# Side-chain substitutions in a minibinder against a tail assembly chaperone

The target is a tail assembly chaperone from Caudoviricetes.

Target sequence: MLDLAKIAVDPKLSQEGVWAEFWGGRFLLARRGPAYQARLGELYLEKKDLIKSDTKEGTEALMEIYQRSFADTVLLNWEGVSDEGVEIEFSPEAAFKVLSDPRLAELTTFLEQFSLNHSNYREAAEAEVADNVKSTAVS

Starting binder sequence: SEEKEKKLIKVVNLFAKEGGNIPEENEVAVAEILYKAYQDYKSGKKTFEEAVDYVLENMDKYLDVEYTREEKRAFVTSMFILVLVLLDDD

Computed backbone of the complex, before any changes:
Amino acid sequence: MLDLAKIAVDPKLSQEGVWAEFWGGRFLLARRGPAYQARLGELYLEKKDLIKSDTKEGTEALMEIYQRSFADTVLLNWEGVSDEGVEIEFSPEAAFKVLSDPRLAELTTFLEQFSLNHSNYREAAEAEVADNVKSTAVS
Amino acid sequence: SEEKEKKLIKVVNLFAKEGGNIPEENEVAVAEILYKAYQDYKSGKKTFEEAVDYVLENMDKYLDVEYTREEKRAFVTSMFILVLVLLDDD
């Protein structure tokens, strides 16, 4: 029997975030939604002259806007993240640097896909992650 | 007009990948909806909110994602802002 409450996205999880694991690092991810979109709009207006240009720099700036919005509104925190053995304390700027590094595309793709997957933001999904369900960090 | 069409296609391509997952076969139709909304907004026929409402009403059948109406409106709003940024003459 289908129970609608079990398939519904939980607004609290969507806003406060769900912990995802990737290669032993833990990432707190809000469900990508209205805050992300609102931040995109702000950034488009802020950088309008640059992104309006038909240049390589304008194209790169436009792509960075998406990573900046994600870092500002979707990736809320992390734990167990280091670079060359030095732990990196979470901040929106640190998050942006990680997300905009093309060498780290596998991580960025994982975070984006996790935040867009509605099943990660259901109350039942959180319970399964908290119990014995393996993280999808490797997949 | 041709330059503006190119800019609209770029906007739709980008949002198909980053914002709304719009199927490639529907990109031209979405661009036409955005252009109509842009023209109505610039001419004063529609307010910003009315233009966004128009895009949302007409774009929903081309969206292949499971978003609430509020989420779709946020997506459309950010997309329409990008259209304004790229298409406005300066």
């Amino acid at each position: 029997m289908l129970d609608l409450a079990k398939i519904a996205v939980d607004p609290k999880l969507s806003q406060e975030g769900v912990w995802a694991e990737f290669w032993g690092g833990r990432f707190l991810l809000a469900r990508r939604g209205p805050a992300y979109q609102a931040r995109l709009g702000e950034l488009y207006l802020e950088k309008k002259d640059l992104i309006k240009s038909d240049t390589k720099e304008g194209t790169e700036a436009l792509m960075e806007i998406y990573q900046r919005s994600f870092a500002d509104t979707v990736l809320l925190n992390w734990e167990g993240v280091s670079d060359e053995g030095v732990e990196i304390e979470f901040s929106p700027e640190a998050a942006f640097k990680v997300l905009s590094d093309p060498r780290l595309a596998e991580l960025t793709t994982f975070l984006e896909q996790f935040s867009l997957n509605h099943s990660n933001y259901r109350e039942a999904a959180e319970a399964e992650v908290a119990d014995n369900v393996k993280s999808t960090a490797v997949s | 007009s041709e330059e503006k069409e190119k800019k609209l296609i770029k906007v739709v391509n980008l949002f198909a990948k980053e914002g709304g997952n719009i199927p490639e076969e529907n990109e031209v139709a979405v661009a036409e909806i955005l252009y109509k909304a842009y023209q109505d907004y610039k001419s004063g026929k529609k307010t910003f909110e009315e233009a966004v409402d128009y895009v949302l009403e007409n774009m929903d059948k081309y969206l292949d994602v499971e978003y609430t109406r509020e989420e779709k409106r946020a997506f459309v709003t950010s997309m329409f802002i990008l259209v304004l940024v790229l298409l406005d003459d300066d």

Every structure and outcome here reflects a computed view of the interface, not a laboratory measurement.

1. E18M and L86E, made in the starting binder, which is the first reference, give a large predicted loss. In the reference, E18 of helix 1 makes a backbone hydrogen bond to target R32 and rests against Y66, while L86 of helix 4 only grazes target I51 and K52. The variant cannot be placed reliably, so its contacts are unknown and neither substitution can be singled out.

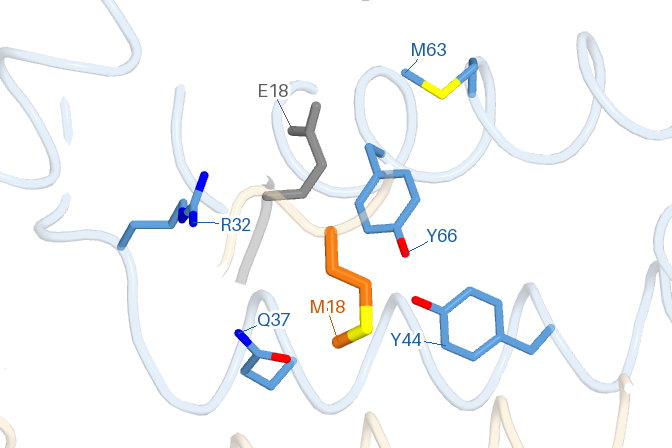
E18M laid onto the reference pose near target R32, Y44 and Y66, with the old side chain gray, the new one orange and target residues blue. The close-ups each come from a single predicted structure, whose polar contacts are dashed; the text goes by what most predictions agree on, which may be fewer bonds.

2. The design with L14K, E66K and I81P is predicted to weaken binding greatly. Binder L14 ordinarily lies against target L62 and Y66, loop residue E66 against target H118, and I81 against target G41, Y44 and L45. No dependable complex emerges. Lysine brings charge to a nonpolar contact and proline tends to break a helix, so either could contribute.

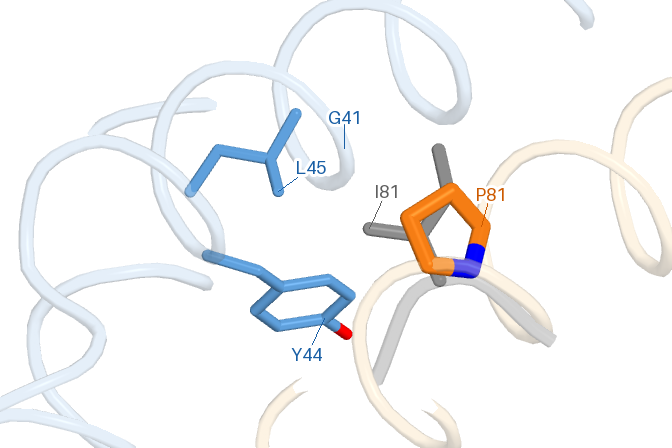
I81P laid onto the reference pose beside target G41, Y44 and L45.

3. With E71K and F75A, predicted binding is sharply reduced. Both positions lie in helix 4, where E71 forms a salt bridge with target R31 and touches P34, and F75 covers target Q37. The variant's placement is uncertain, but lysine would set a positive charge beside arginine, and alanine would leave little side chain to meet Q37.

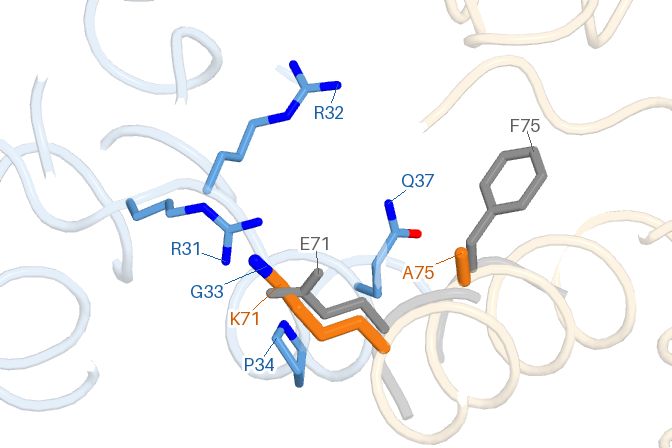
E71K and F75A laid onto the reference pose near target R31, P34 and Q37.

4. E66Y, E71F and V85I together are far inferior by the score. Binder Y66 still meets target H118 but lacks the backbone hydrogen bond of E66. F71 spreads over target G33, P34 and Q37, giving up the salt bridge to R31, and I85 keeps valine's partners, target Y44, K48 and I51. Elsewhere, binder E70 gains contact with P34 and S78 loses its packing against Q37. The added nonpolar surface apparently does not repay the lost polar bonds.

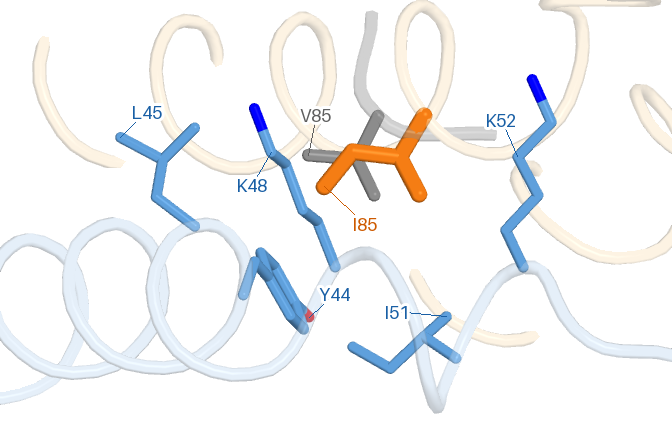
V85I among target Y44, L45, K48, I51 and K52.

5. E18I with L86M gives a predicted loss. Isoleucine keeps the contact with target Y66 and removes a negative charge near target E112, but the backbone hydrogen bond to R32 disappears. M86 settles against target K52, which leucine only brushed. The missing bond may outweigh these benefits, although the two substitutions are not separated.

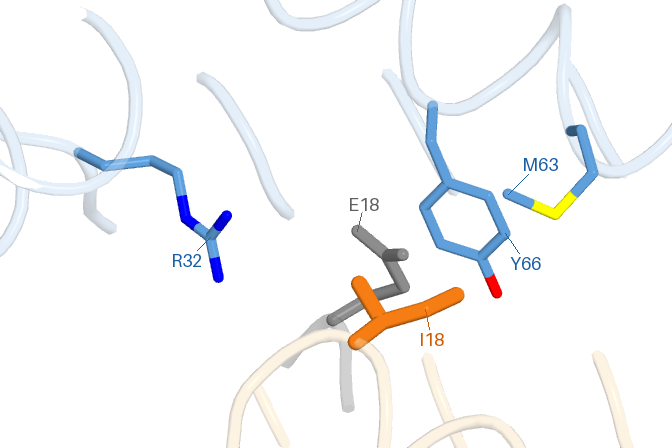
E18I beside target R32, M63 and Y66.

6. Combining L14Q, E18R and L82K is predicted to weaken binding severely. The two leucines had supplied nonpolar contacts, L14 to target L62 and Y66 and L82 to target Y44. With no trustworthy model of the complex, the cause is conjectural: polar groups may suit those surfaces poorly, and R18 may be repelled by target R32.

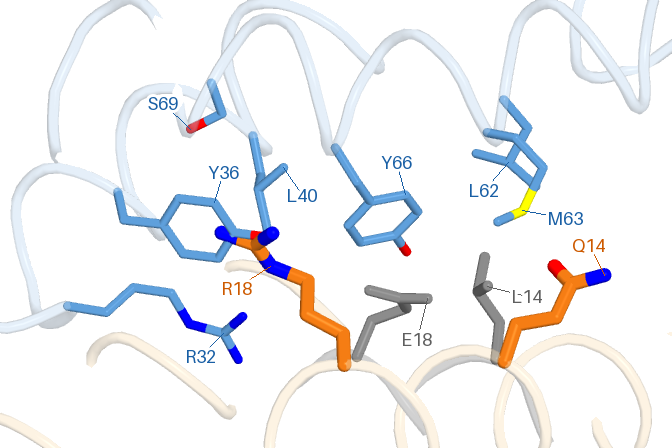
E18R and L14Q laid onto the reference pose near target R32, L62 and Y66.

7. E71Q and I81N bring a large predicted loss. Glutamine resembles E71 in shape but lacks the charge for a salt bridge with target R31. Asparagine puts a short amide where I81 met target G41, Y44 and L45. Either could be responsible, and the variant's position is too uncertain to show which.

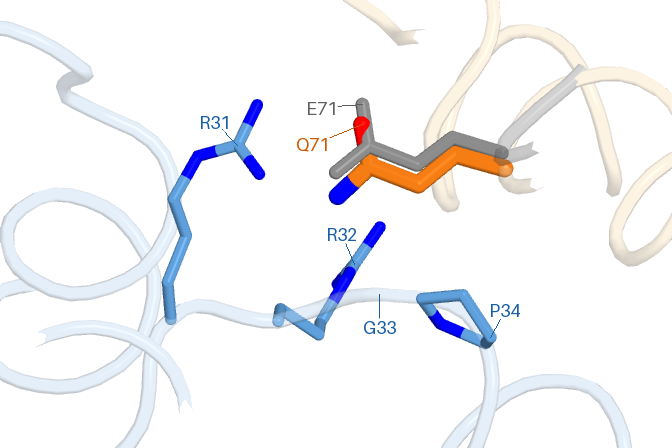
E71Q laid onto the reference pose near target R31, R32 and P34.

8. The design with E27K and F75Q is superior by the score. Position 27, in helix 2, makes no lasting target contact before or after. Q75 lies against target Q37 as phenylalanine did, and binder L14 picks up a contact with target M63. An amide may suit a polar neighbor better than a ring does, though an indirect effect of K27 is possible. Both substitutions are carried forward in the new reference.

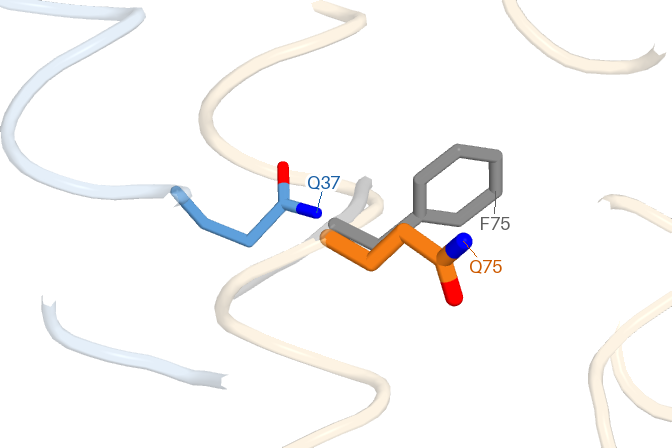
F75Q beside target Q37.

9. With G19N, N26D and E49D, predicted binding is improved. Binder G19, in helix 1, had no persistent target contact, whereas N19 hydrogen-bonds to target R32 and Q37, as suits an amide that can both donate and accept. Binder positions 26 and 49, in helices 2 and 3, remain without stable target contacts. N19 is the likeliest source of the gain, but it is not tested alone. All three substitutions join the reference.

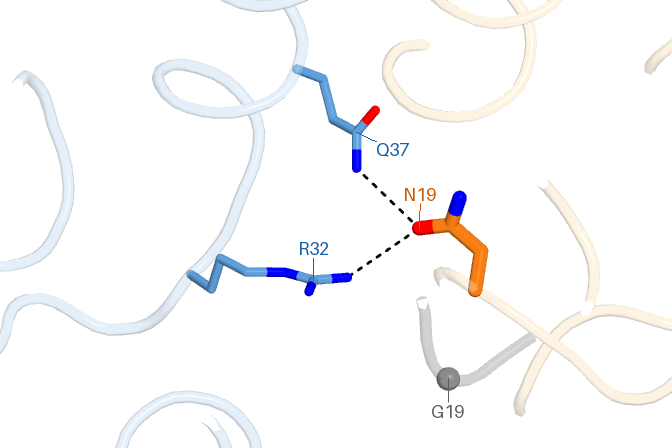
G19N with target R32 and Q37.

10. Y67Q, S78N and L82M are far inferior by the score. Binder loop position 67 trades glancing contact with target R31 and L116 for glancing contact with H118. S78 had touched and hydrogen-bonded to target Q37; N78 keeps a bond there, adds bonds to the backbone of Q37 and G41, and meets Y44. M82 reaches target I51 as well as Y44. However, binder A74, I81 and V85 lose contact with target P34, G41 and Y44, respectively, suggesting that the local additions unseat helix 4.

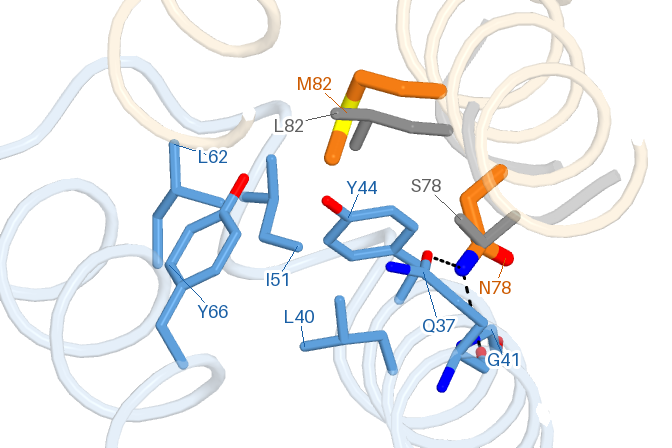
S78N and L82M near target Q37, G41, Y44 and I51.

11. A74L with S78Q is predicted to weaken binding. A74, in helix 4, fitted against target P34 and Q37, but leucine meets only P34. Q78 reaches farther than serine, hydrogen-bonding to target Q37 and Y44 and also touching L40, while binder N19 loses its bond to Q37. The bulkier pair may disturb the arrangement around that glutamine.

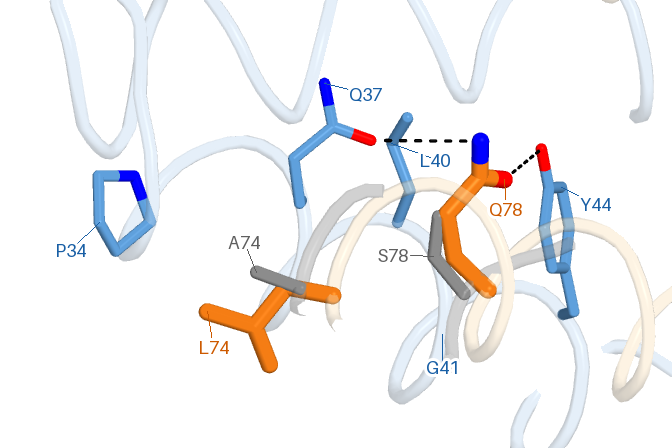
S78Q and A74L near target P34, Q37, L40 and Y44.

12. Predicted binding is greatly reduced by E18W, I81M and L82M. In the current reference, E18 adds a salt bridge with target R32 and a hydrogen bond to Y36 to its earlier contacts. Tryptophan cannot form that salt bridge, and flexible methionines may fit around target Y44 less well than I81 and L82. No reliable binding geometry is available to check either idea.

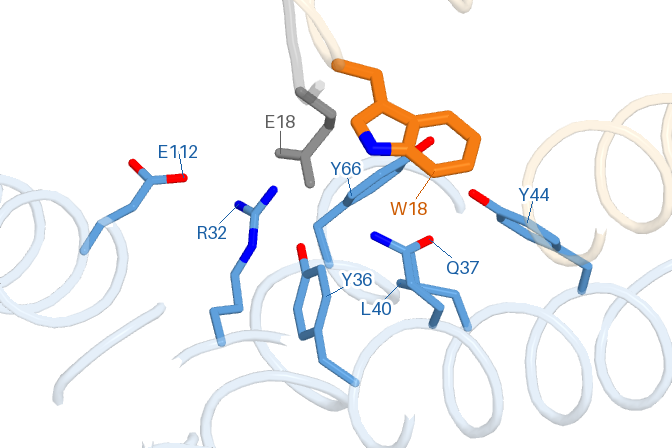
E18W laid onto the reference pose near target R32, Y36, Y66 and E112.

13. N19L and S78L produce a large predicted loss. Both original side chains hydrogen-bond to target Q37, and N19 also bonds to R32. Leucine side chains can make none of these bonds, and position 78 may have little room for one. This remains an inference, because the variant has no well-defined placement.

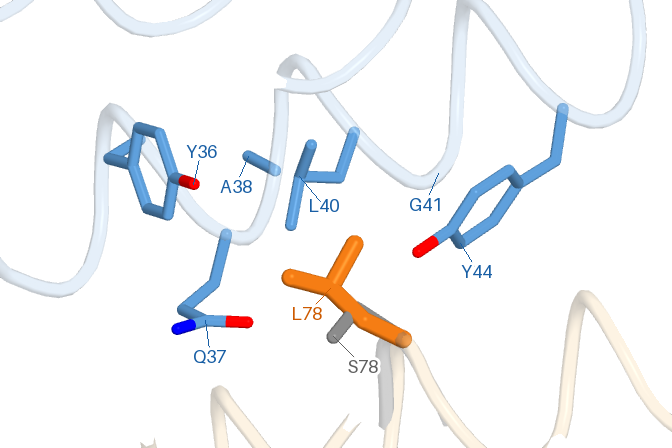
S78L laid onto the reference pose near target Q37, L40, G41 and Y44.

14. The design with E18P, E71Q and S78N is far inferior by the score. It removes the charges paired with target R32 and R31, puts proline into helix 1, and enlarges the serine facing target Q37. The complex is not modelled with confidence, so these possible costs cannot be told apart.

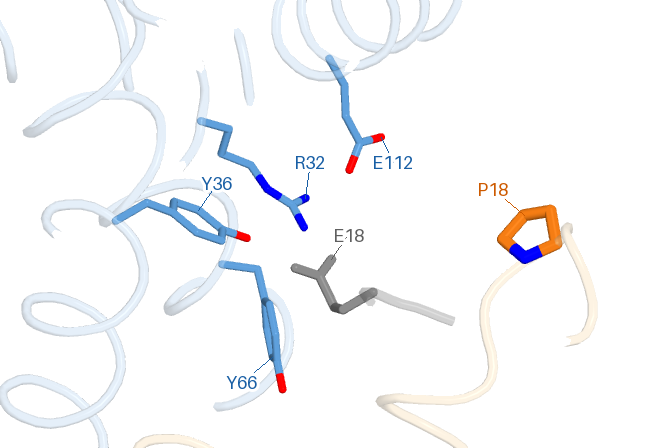
E18P laid onto the reference pose near target R32, Y36, Y66 and E112.

15. L14M, A74E and L86F yield a predicted loss. M14 touches target L62, M63 and Y66, where the reference leucine now meets only L62. E74 retains alanine's contacts with target P34 and Q37, and F86 lies firmly against target I51 and K52, which leucine only skimmed. The contacts broaden, so they do not explain the outcome.

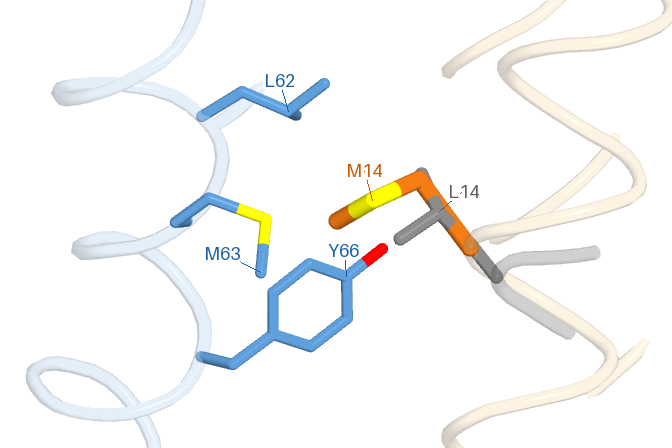
L14M beside target L62, M63 and Y66.

16. K10D, A74R and D89A are predicted to weaken binding markedly. Binder K10, in helix 1, and D89, in the terminal loop, make only marginal contact with target L62 and K52, respectively. A74 sits directly against target P34 and Q37, where a long, charged arginine may be hard to accommodate. The variant's pose is too uncertain to confirm this.

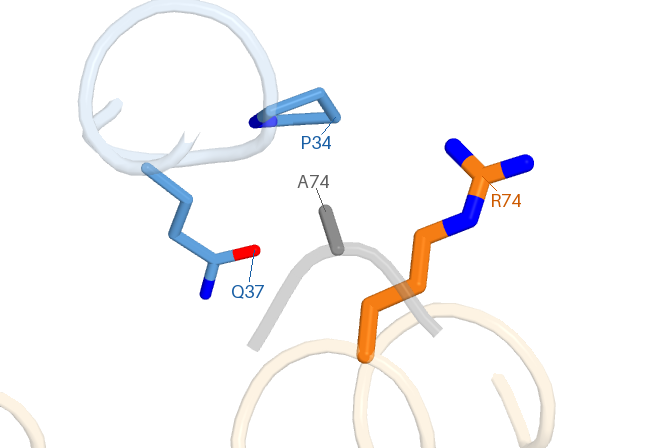
A74R beside target P34 and Q37.

17. With I81L, L82V and D88E, predicted binding is strongly reduced. I81 and L82 had both lain against target Y44, and loop residue D88 made a backbone hydrogen bond to target K52. Each substitution preserves chemical character while changing branching or length, yet no credible complex results. Shape may therefore matter here as well as polarity.

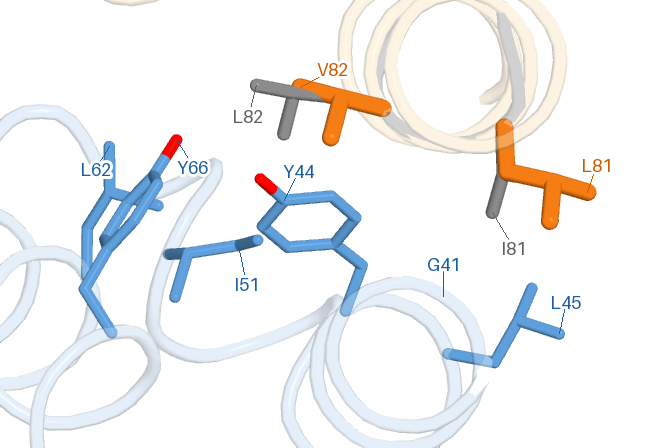
I81L and L82V laid onto the reference pose near target G41, Y44, L45 and I51.

18. E18L with Q75N gives a large predicted loss. L18 keeps the backbone hydrogen bond to target R32 and the contact with Y66, but forfeits the salt bridge to R32 and the hydrogen bond to Y36. N75 still touches target Q37 and gains a hydrogen bond to it, while binder N19 loses its own. The glutamate's side-chain bonds seem important, although rearrangement around Q37 may also contribute.

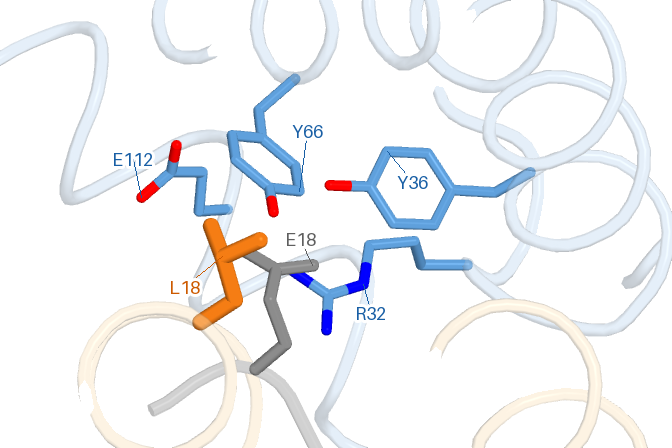
E18L near target R32, Y36, Y66 and E112.

The best design overall is design 9, which carries G19N, N26D, E27K, E49D and F75Q. It is superior to the starting binder by the score, and its interface is predicted with confidence.

Final binder sequence: SEEKEKKLIKVVNLFAKENGNIPEEDKVAVAEILYKAYQDYKSGKKTFDEAVDYVLENMDKYLDVEYTREEKRAQVTSMFILVLVLLDDD

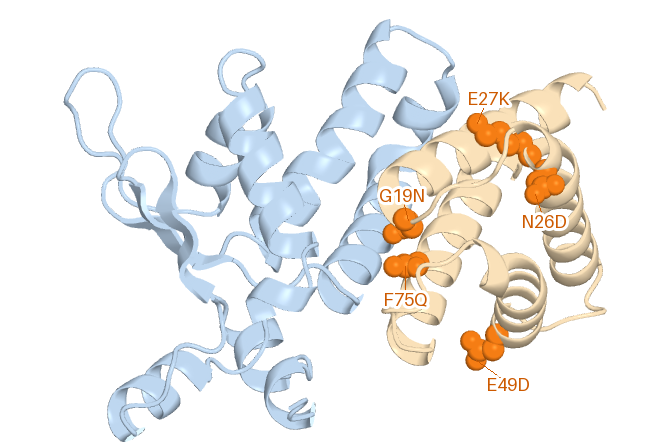
The whole final complex, with the target pale blue, the binder pale orange and the side chains that differ from the start as orange spheres.

The predictions favor a binder that meets target R31 and R32 with glutamates at positions 71 and 18, despite the nearness of E18 to target E112. Around target Q37, they favor amides at 19 and 75 and small side chains at 74 and 78, with S78 supplying a hydrogen bond. Nonpolar side chains carry the neighboring surface: binder I81, L82 and V85 around target Y44, and L14 against target L62. In the loops, binder E66 bonds to target H118 and D88 to target K52.

The predictions disfavor designs that replace either arginine-facing glutamate, enlarge positions 74 or 78, put proline in the contacting helices, or make the nonpolar contacts polar. Even similar side chains at 81 and 82 accompany predicted losses. Because every design combines substitutions, these preferences are inferred from patterns, but added contacts alone repeatedly fail to give a predicted gain.